Designing a minibinder against a NUDIX domain-containing protein

The target is a NUDIX domain-containing protein from Devosiaceae, and the sequence shown may be just one domain of it. The binding site centres on a beta strand, with neighbouring loops and the end of a helix. All structures and binding effects described here come from computation, and none has been measured.

Target sequence: MISVDMAGGRFNFRVAGIAVRAGHVLVHRAHWDSHWSLPGGRIELGEESAVALAREIEEELGVTAQVGSLRFVMENFFVDRGRRFHEIGFYYDVTLPDRFPFREDGGVCHFCEDGDARLEFKWVPMASASLDAINFQPARLRGRMGELGAPVHIAHDERAS

Starting binder, 93 residues: DDDDDDDDDFIYGNFRVQVVDSDDDDDDGRRKMIFRIENLSGKPFSEDDINTIVRVAIKKFRRRFPDVRSSLHIHVVYAGSKPNILYVVVEAN

Predicted structure:
């Protein structure tokens, strides 16, 4: 895992997937979180980010996904449990197998249980209003996940708001 | 303390729980159970209902396959035309 203590905080490098089906995006949440986010996780040292994403999706969803184009590169500055973070996130398009469940009414369609940790997954409309309603993070991606074209760089300082 | 939960068709609260498939392939492949869940109230499943039936399915799966150490993947599949029926697929690899 690329997560390193440094003077003034912690540096993370993570990867996440944008899976779209019928105008909906797949989101997940740990059962203790109050917000929803994209499936993904940590990149290991020496691991290409697309490879890391494929591995994390298999771990979380139990399926092999096709990792497509890089869509966003985010620099994110936040505080979590009193600790300062500087995070770089790569966001890729992902295609899931047809057999992975889909439900357009917003019900949870998948769980991943590992020890005490439980992740829940659901499909939500990609519209900004729908993502706002579930407190989707990162907020700067709300309404943008359907955009086409070259990858977009976004820097967001969550501490400055 | 549910020692008598060896049944493949039982009632838990307002839910009828039926094991409709079980795959115990020992070639280090996957272990899999499929549950058919009926909400006996006739109503659709709330979020709390789904959390409950998933925990019941996981408990049944762990009892059936006590040596499994890997993460479990649980798919919730809705029956479409019957809002009070759903399927829970539990897998480990």
């Amino acid at each position: 895992m690329i997560s390193v203590d440094m003077a003034g905080g912690r540096f993370n490098f993570r990867v996440a997937g944008i899976a779209v089906r019928a105008g909906h995006v797949l989101v997940h949440r740990a059962h203790w979180d109050s917000h929803w986010s994209l499936p993904g996780g940590r990149i290991e040292l020496g691991e290409e980010s697309a490879v890391a994403l494929a591995r994390e999706i298999e771990e979380e969803l139990g399926v092999t996904a096709q990792v497509g184009s890089l869509r966003f590169v985010m620099e994110n500055f936040f505080v979590d449990r009193g600790r300062r973070f500087h995070e770089i996130g790569f966001y890729y398009d992902v295609t899931l197998p047809d057999r992975f469940p889909f439900r357009e009414d917003g019900g949870v369609c998948h769980f991943c249980e590992d020890g005490d940790a439980r992740l829940e997954f659901k499909w939500v409309p990609m519209a900004s209003a729908s993502l706002d309603a579930i407190n989707f993070q990162p907020a700067r991606l709300r309404g943008r996940m359907g955009e086409l074209g070259a990858p977009v760089h976004i820097a967001h300082d969550e501490r400055a708001s | 303390d549910d020692d008598d939960d060896d049944d493949d068709d039982f009632i838990y609260g307002n839910f009828r729980v039926q094991v409709v498939d079980s795959d115990d392939d020992d070639d280090d492949g996957r272990r899999k159970m499929i549950f058919r869940i009926e909400n006996l109230s006739g109503k659709p499943f709330s979020e709390d209902d789904i959390n409950t039936i998933v925990r019941v399915a996981i408990k049944k799966f762990r009892r059936r396959f006590p040596d499994v150490r890997s993460s479990l993947h649980i798919h919730v599949v809705y029956a479409g035309s019957k809002p009070n029926i759903l399927y829970v697929v539990v897998e480990a690899n």

At the start, the binder's strand 4 pairs with the target strand running from C109 to E113. The binder's helix 2 lies alongside, with I50 and V54 against target F111. Each step edits the best design so far and is compared with it. Edited positions always belong to the binder.

Q: Step 1 combines R62→E, S71→D and L72→Q. R62, in helix 2, grazes target E113; S71, in a loop, hydrogen-bonds to and rests against target D114; and L72, in strand 4, pairs with the backbone of E113. What happens?

A: Predicted affinity decreases, and the edits are dropped. The variant has no reliable placement on the target. Two new carboxylates near the acidic E113 and D114 could cause repulsion, but the three edits cannot be judged separately.

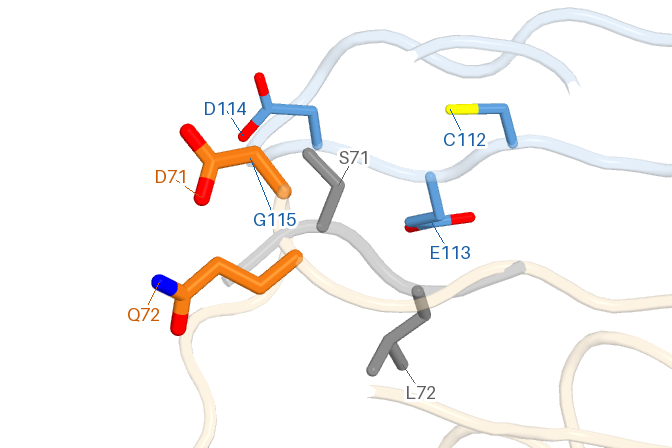
S71→D and L72→Q near target C112, E113, D114 and G115, with the variant overlaid on the earlier pose; old side chains are gray, new ones orange and target residues blue. Here and below, any dashes link polar atoms that lie close in one sampled model; the text goes by what most predictions agree on, which may be fewer bonds.

Q: Step 2 makes V76→L in strand 4. The valine pairs with the backbone of target C109 and packs against C109 and F111. How does a longer hydrophobic side chain fare?

A: The edit is predicted to be neutral and is not kept. Leucine retains the backbone bond and the F111 contact, but no longer packs against C109. Elsewhere, binder R55 is no longer close to target R118. Either aliphatic residue seems able to cover F111.

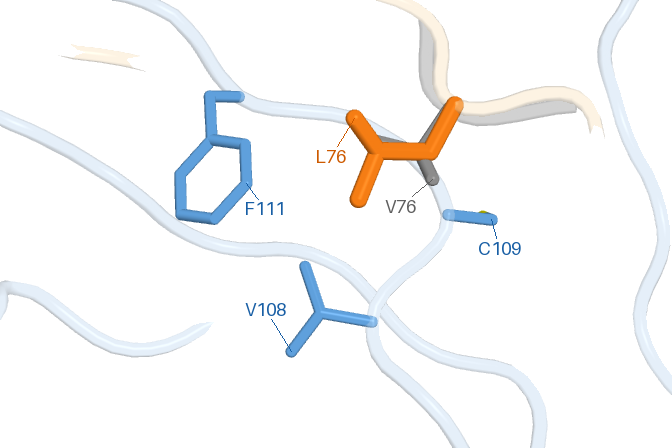
V76→L beside target V108, C109 and F111.

Q: Step 3 brings N51→S, R55→H and I74→V. In helix 2, N51 brushes target F111 and E120, and R55 sits near the similarly charged target R118. In strand 4, I74 forms backbone hydrogen bonds with target H110 and F111 and packs against F111. What is the effect?

A: Together the edits are predicted to be deleterious, so the starting design stays. No dependable complex emerges, and the contacts cannot show which edit is responsible.

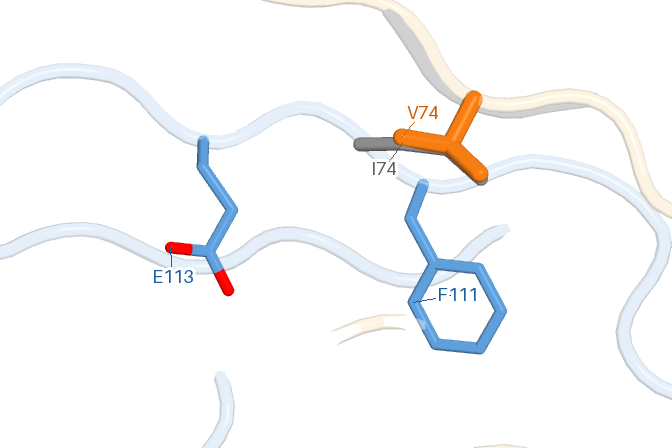
I74→V with target F111 and E113.

Q: Step 4 tries N51→H, S71→N and I74→W. N51 lies at the fringe of target F111 and E120, S71 hydrogen-bonds to target D114, and I74 sits on F111 within the strand pairing. How does this set do?

A: Predicted affinity falls, and the set is discarded. The binding arrangement becomes uncertain. Tryptophan may be too bulky for the space that binder I50 and V54 share around F111, although the other edits could also contribute.

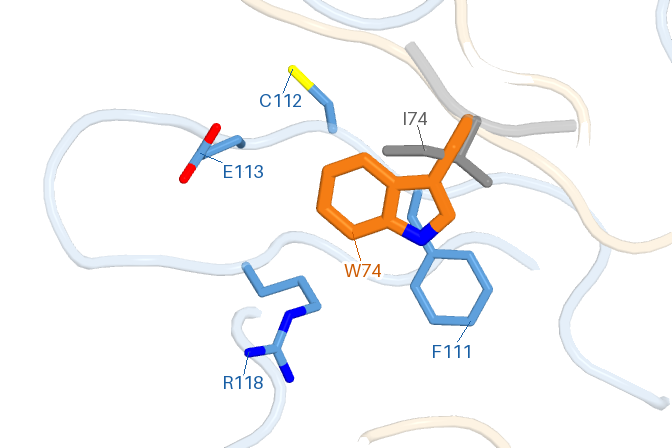
I74→W among target F111, C112, E113 and R118.

Q: Step 5 is R55→D alone. This helix 2 arginine lies close to target R118. What does reversing its charge do?

A: Predicted affinity increases, and this becomes the best design so far. D55 forms a salt bridge with R118. The likely reason is that an attraction replaces the repulsion between two positive side chains.

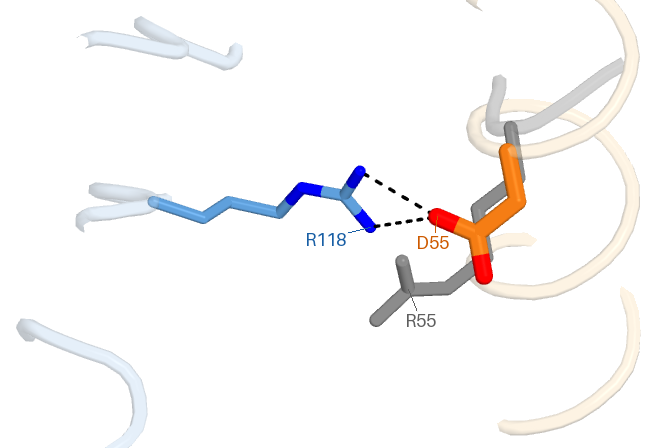
R55→D and target R118.

Q: Step 6 makes H73→K in strand 4. The histidine hydrogen-bonds to the backbone of target E59 and G62 and nestles against L61, G62, H110 and C112. Can lysine take its place?

A: The edit is predicted to be strongly deleterious and is rejected. The variant cannot be placed with confidence. A flat, compact imidazole can pack and hydrogen-bond at once, and a flexible, charged lysine probably cannot do both in this niche.

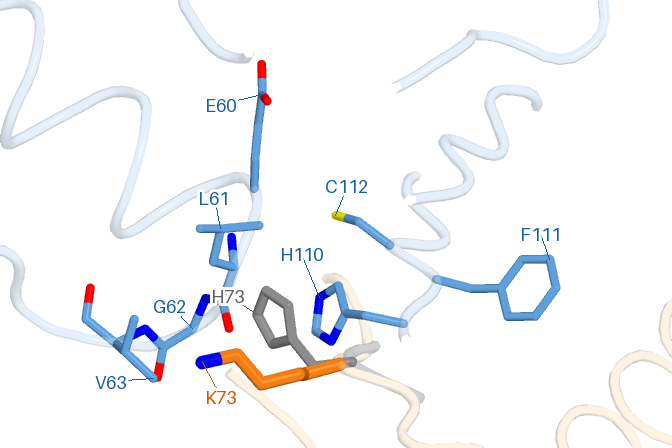
H73→K overlaid on the earlier pose, near target L61, G62, H110 and C112.

Q: Step 7 tests V76→S. In the best design so far, this valine pairs with the backbone of target C109 and contacts F111. What follows from a small polar residue here?

A: Predicted affinity decreases sharply, so valine stays. No trustworthy pose is found. Serine could make the same backbone bond, but offers little hydrophobic surface and favors strands less. Since leucine is tolerated, nonpolar contact with F111 is probably what matters.

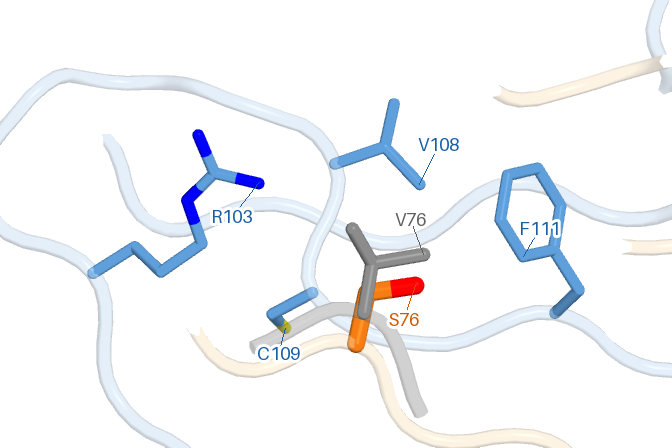
V76→S with target R103, V108, C109 and F111.

Q: Step 8 makes Y78→W, further along strand 4, where the tyrosine lies against target R103. Does a larger ring change anything?

A: Predicted affinity is essentially unchanged, and the edit is not carried forward. Tryptophan also lies against R103, while a salt bridge between binder E47 and target R29 disappears. Either aromatic face seems to suit the arginine.

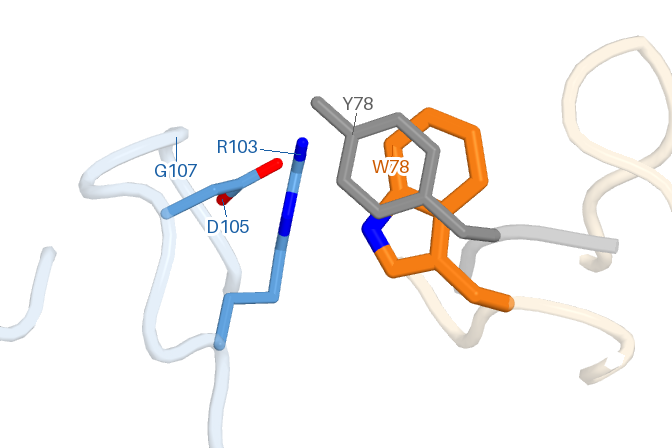
Y78→W near target R103, D105 and G107.

Q: Step 9 is I58→F in helix 2. The isoleucine packs against target E113. How is an aromatic ring received here?

A: A large decrease in predicted affinity rules it out. The complex is no longer reliably modelled. The rigid ring may not fit where the helix meets the target strand, and could push the two apart.

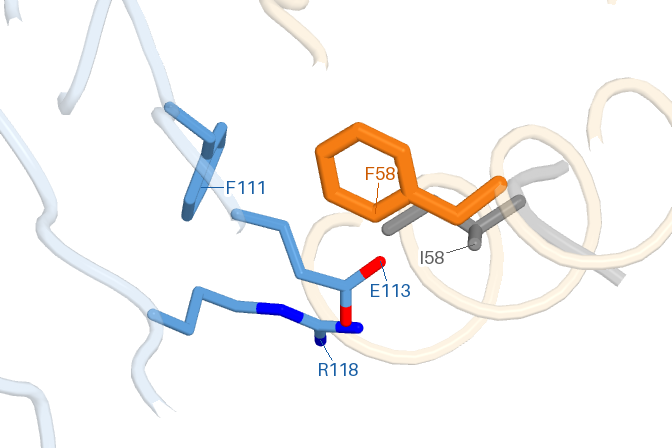
I58→F beside target F111, E113 and R118.

Q: Step 10 makes H75→F in strand 4. The histidine touches target P101 and H110 and hydrogen-bonds to H110. What comes of exchanging it for a nonpolar ring?

A: Predicted affinity increases greatly, giving a new best design so far, with D55 and F75. Phenylalanine gives up the hydrogen bond, keeps contact with P101 and H110, and also reaches target V63 and F100. Elsewhere, binder I74 regains a backbone bond to H110, binder E91 forms a salt bridge with target R99, and the E47 bridge to R29 is lost. This largely hydrophobic pocket appears to reward nonpolar packing more than the hydrogen bond.

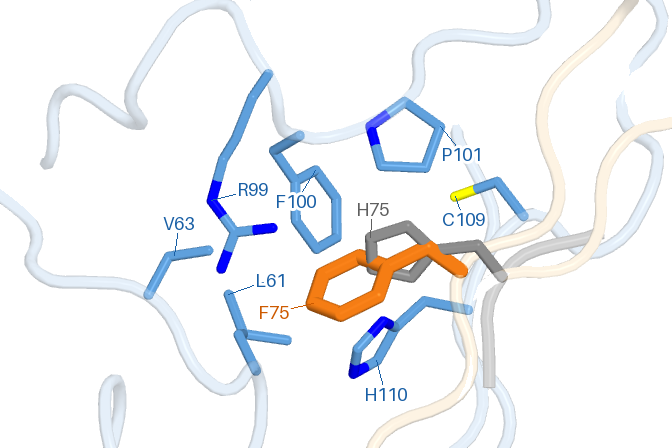
H75→F among target V63, F100, P101 and H110.

Q: Step 11 applies H73→K to the design that now carries F75. H73 hydrogen-bonds to the backbone of target E59 and packs against L61, G62, H110 and C112. What is the result in this setting?

A: Once again lysine is predicted to be highly deleterious, and it is dropped. There is no convincing bound arrangement. The added packing at position 75 apparently cannot make up for losing the histidine's fit.

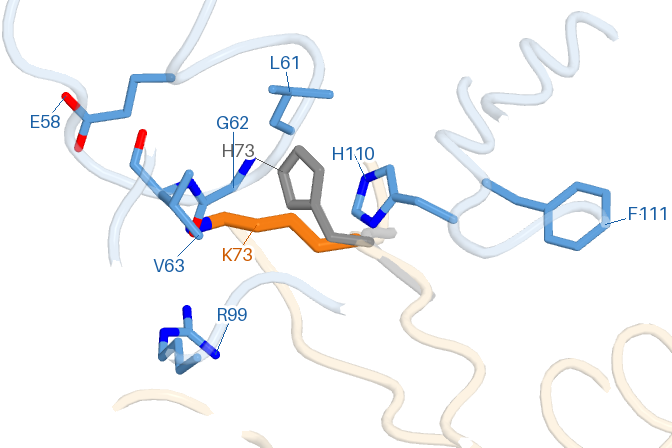
H73→K overlaid on the earlier pose, with target E58, L61, G62, V63 and H110.

Q: Step 12 edits strand 4 with L72→I, I74→V and V77→Y. L72 pairs with the backbone of target E113, I74 bonds to H110 and F111 and packs against F111, and V77 only skims target P101. How does the combination fare?

A: It is predicted to be beneficial, and all three edits join the best design so far. I72 and V74 preserve their predecessors' contacts. Y77 rests against P101 and hydrogen-bonds to the backbone of target R99. Binder R62 also gains a salt bridge with E113, and F75 now touches R99. Tyrosine's longer reach is a plausible contributor, as is isoleucine's preference for strands, but no edit is isolated. Valine at 74 is evidently acceptable here, despite its presence in step 3.

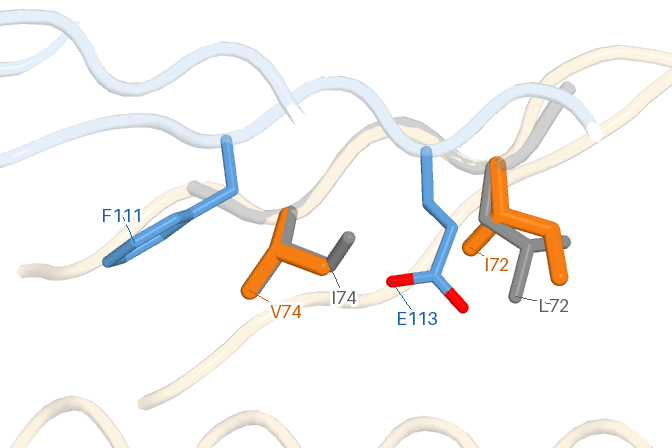
I74→V and L72→I beside target F111 and E113.

Q: Step 13 combines S71→Q, Y78→F and E91→D. S71 now lies only loosely near target E59, C112, E113 and D114. Y78 packs against target R103 and hydrogen-bonds to it and to the V108 backbone. E91, in strand 5, has its salt bridge with target R99. What is the net effect?

A: The set is predicted to be neutral and is left behind. Q71 packs against C112 and D114, F78 keeps the R103 packing without the hydrogen bonds, and D91 makes no lasting contact. Binder F75 trades contact with R99 for G62, and E47 is no longer near the similarly charged target E120. Gains may offset losses, or these outlying polar bonds may contribute little.

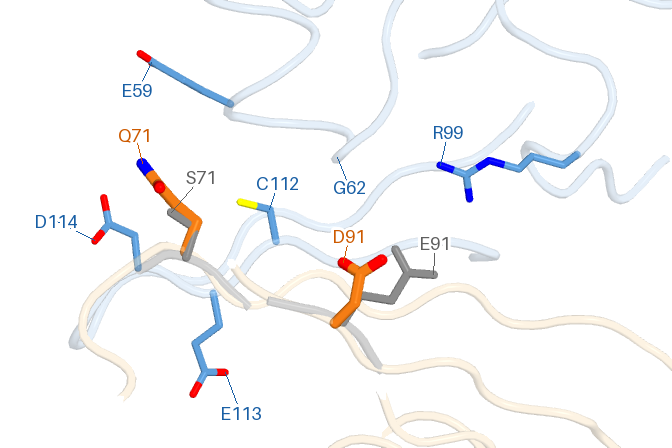
S71→Q and E91→D, with target E59, G62, R99, C112, E113 and D114.

Q: Step 14 brings I58→N, R62→K and F75→E. I58 rests against target E113, R62 forms a salt bridge with it, and F75 fills the pocket of target V63, R99, F100, P101 and H110. What happens?

A: Predicted affinity drops steeply, and none of the edits is kept. No credible pose remains. Burying a carboxylate in a largely hydrophobic pocket is a likely cost, though altering both partners of E113 may matter too.

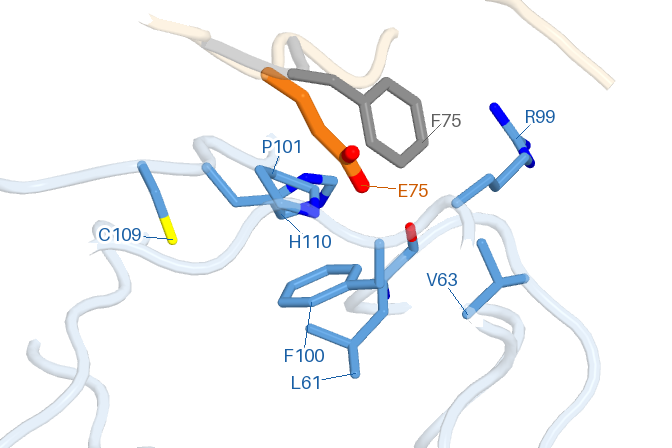
F75→E overlaid on the earlier pose, among target V63, R99, F100, P101 and H110.

Q: Step 15 makes D26→E in a loop that has no persistent contact with the target. Does the longer side chain matter?

A: Predicted affinity holds steady, and the edit is not adopted. E26 likewise makes no lasting contact, as might be expected for a conservative edit away from the interface.

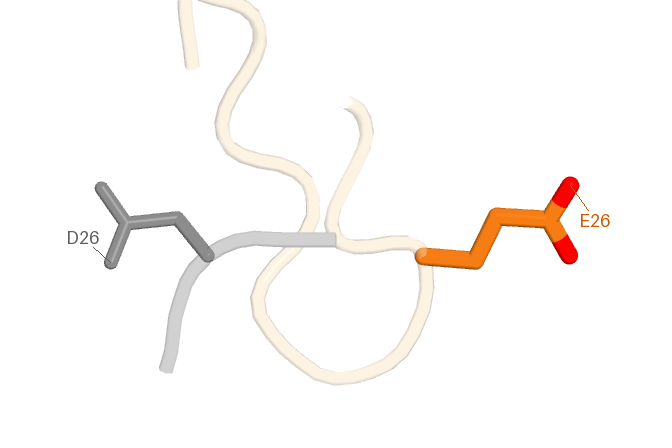
D26→E, with the old binder overlaid on the new pose and no target residue near enough to draw.

The best design overall comes from step 12 and carries R55→D, L72→I, I74→V, H75→F and V77→Y. Its interface is modelled with confidence, and its predicted affinity is far higher than that of the starting design.

Final sequence: DDDDDDDDDFIYGNFRVQVVDSDDDDDDGRRKMIFRIENLSGKPFSEDDINTIVDVAIKKFRRRFPDVRSSIHVFVYYAGSKPNILYVVVEAN

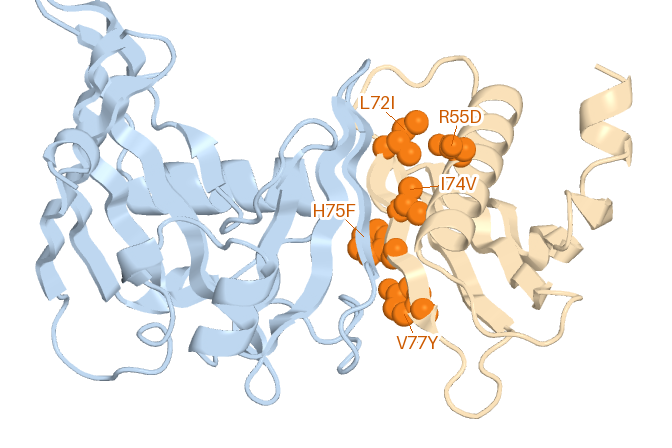
The whole final complex, with the target pale blue, the binder pale orange and the side chains that differ from the start as orange spheres.

For this target, the predictions favor a binder strand whose positions 72, 74 and 76 pair with target E113, F111 and C109. Aliphatic side chains at 50, 54, 74 and 76 cover F111. Histidine at 73 suits the niche by target L61, G62, H110 and C112, and phenylalanine at 75 suits the pocket of V63, F100, P101 and H110. On the helix, the predictions favor aspartate at 55 opposite target R118, with isoleucine at 58 and arginine at 62 beside E113. Tyrosine at 77 fits against P101, though it is tested only alongside other edits, and several aromatic residues serve at 78 against R103.

The predictions argue against lysine at 73, serine at 76, phenylalanine at 58 and a positive charge facing R118. With less certainty, because the evidence comes from combined edits, they also disfavor a bulky ring at 74, a charge at 75 and added acids near target E113 and D114.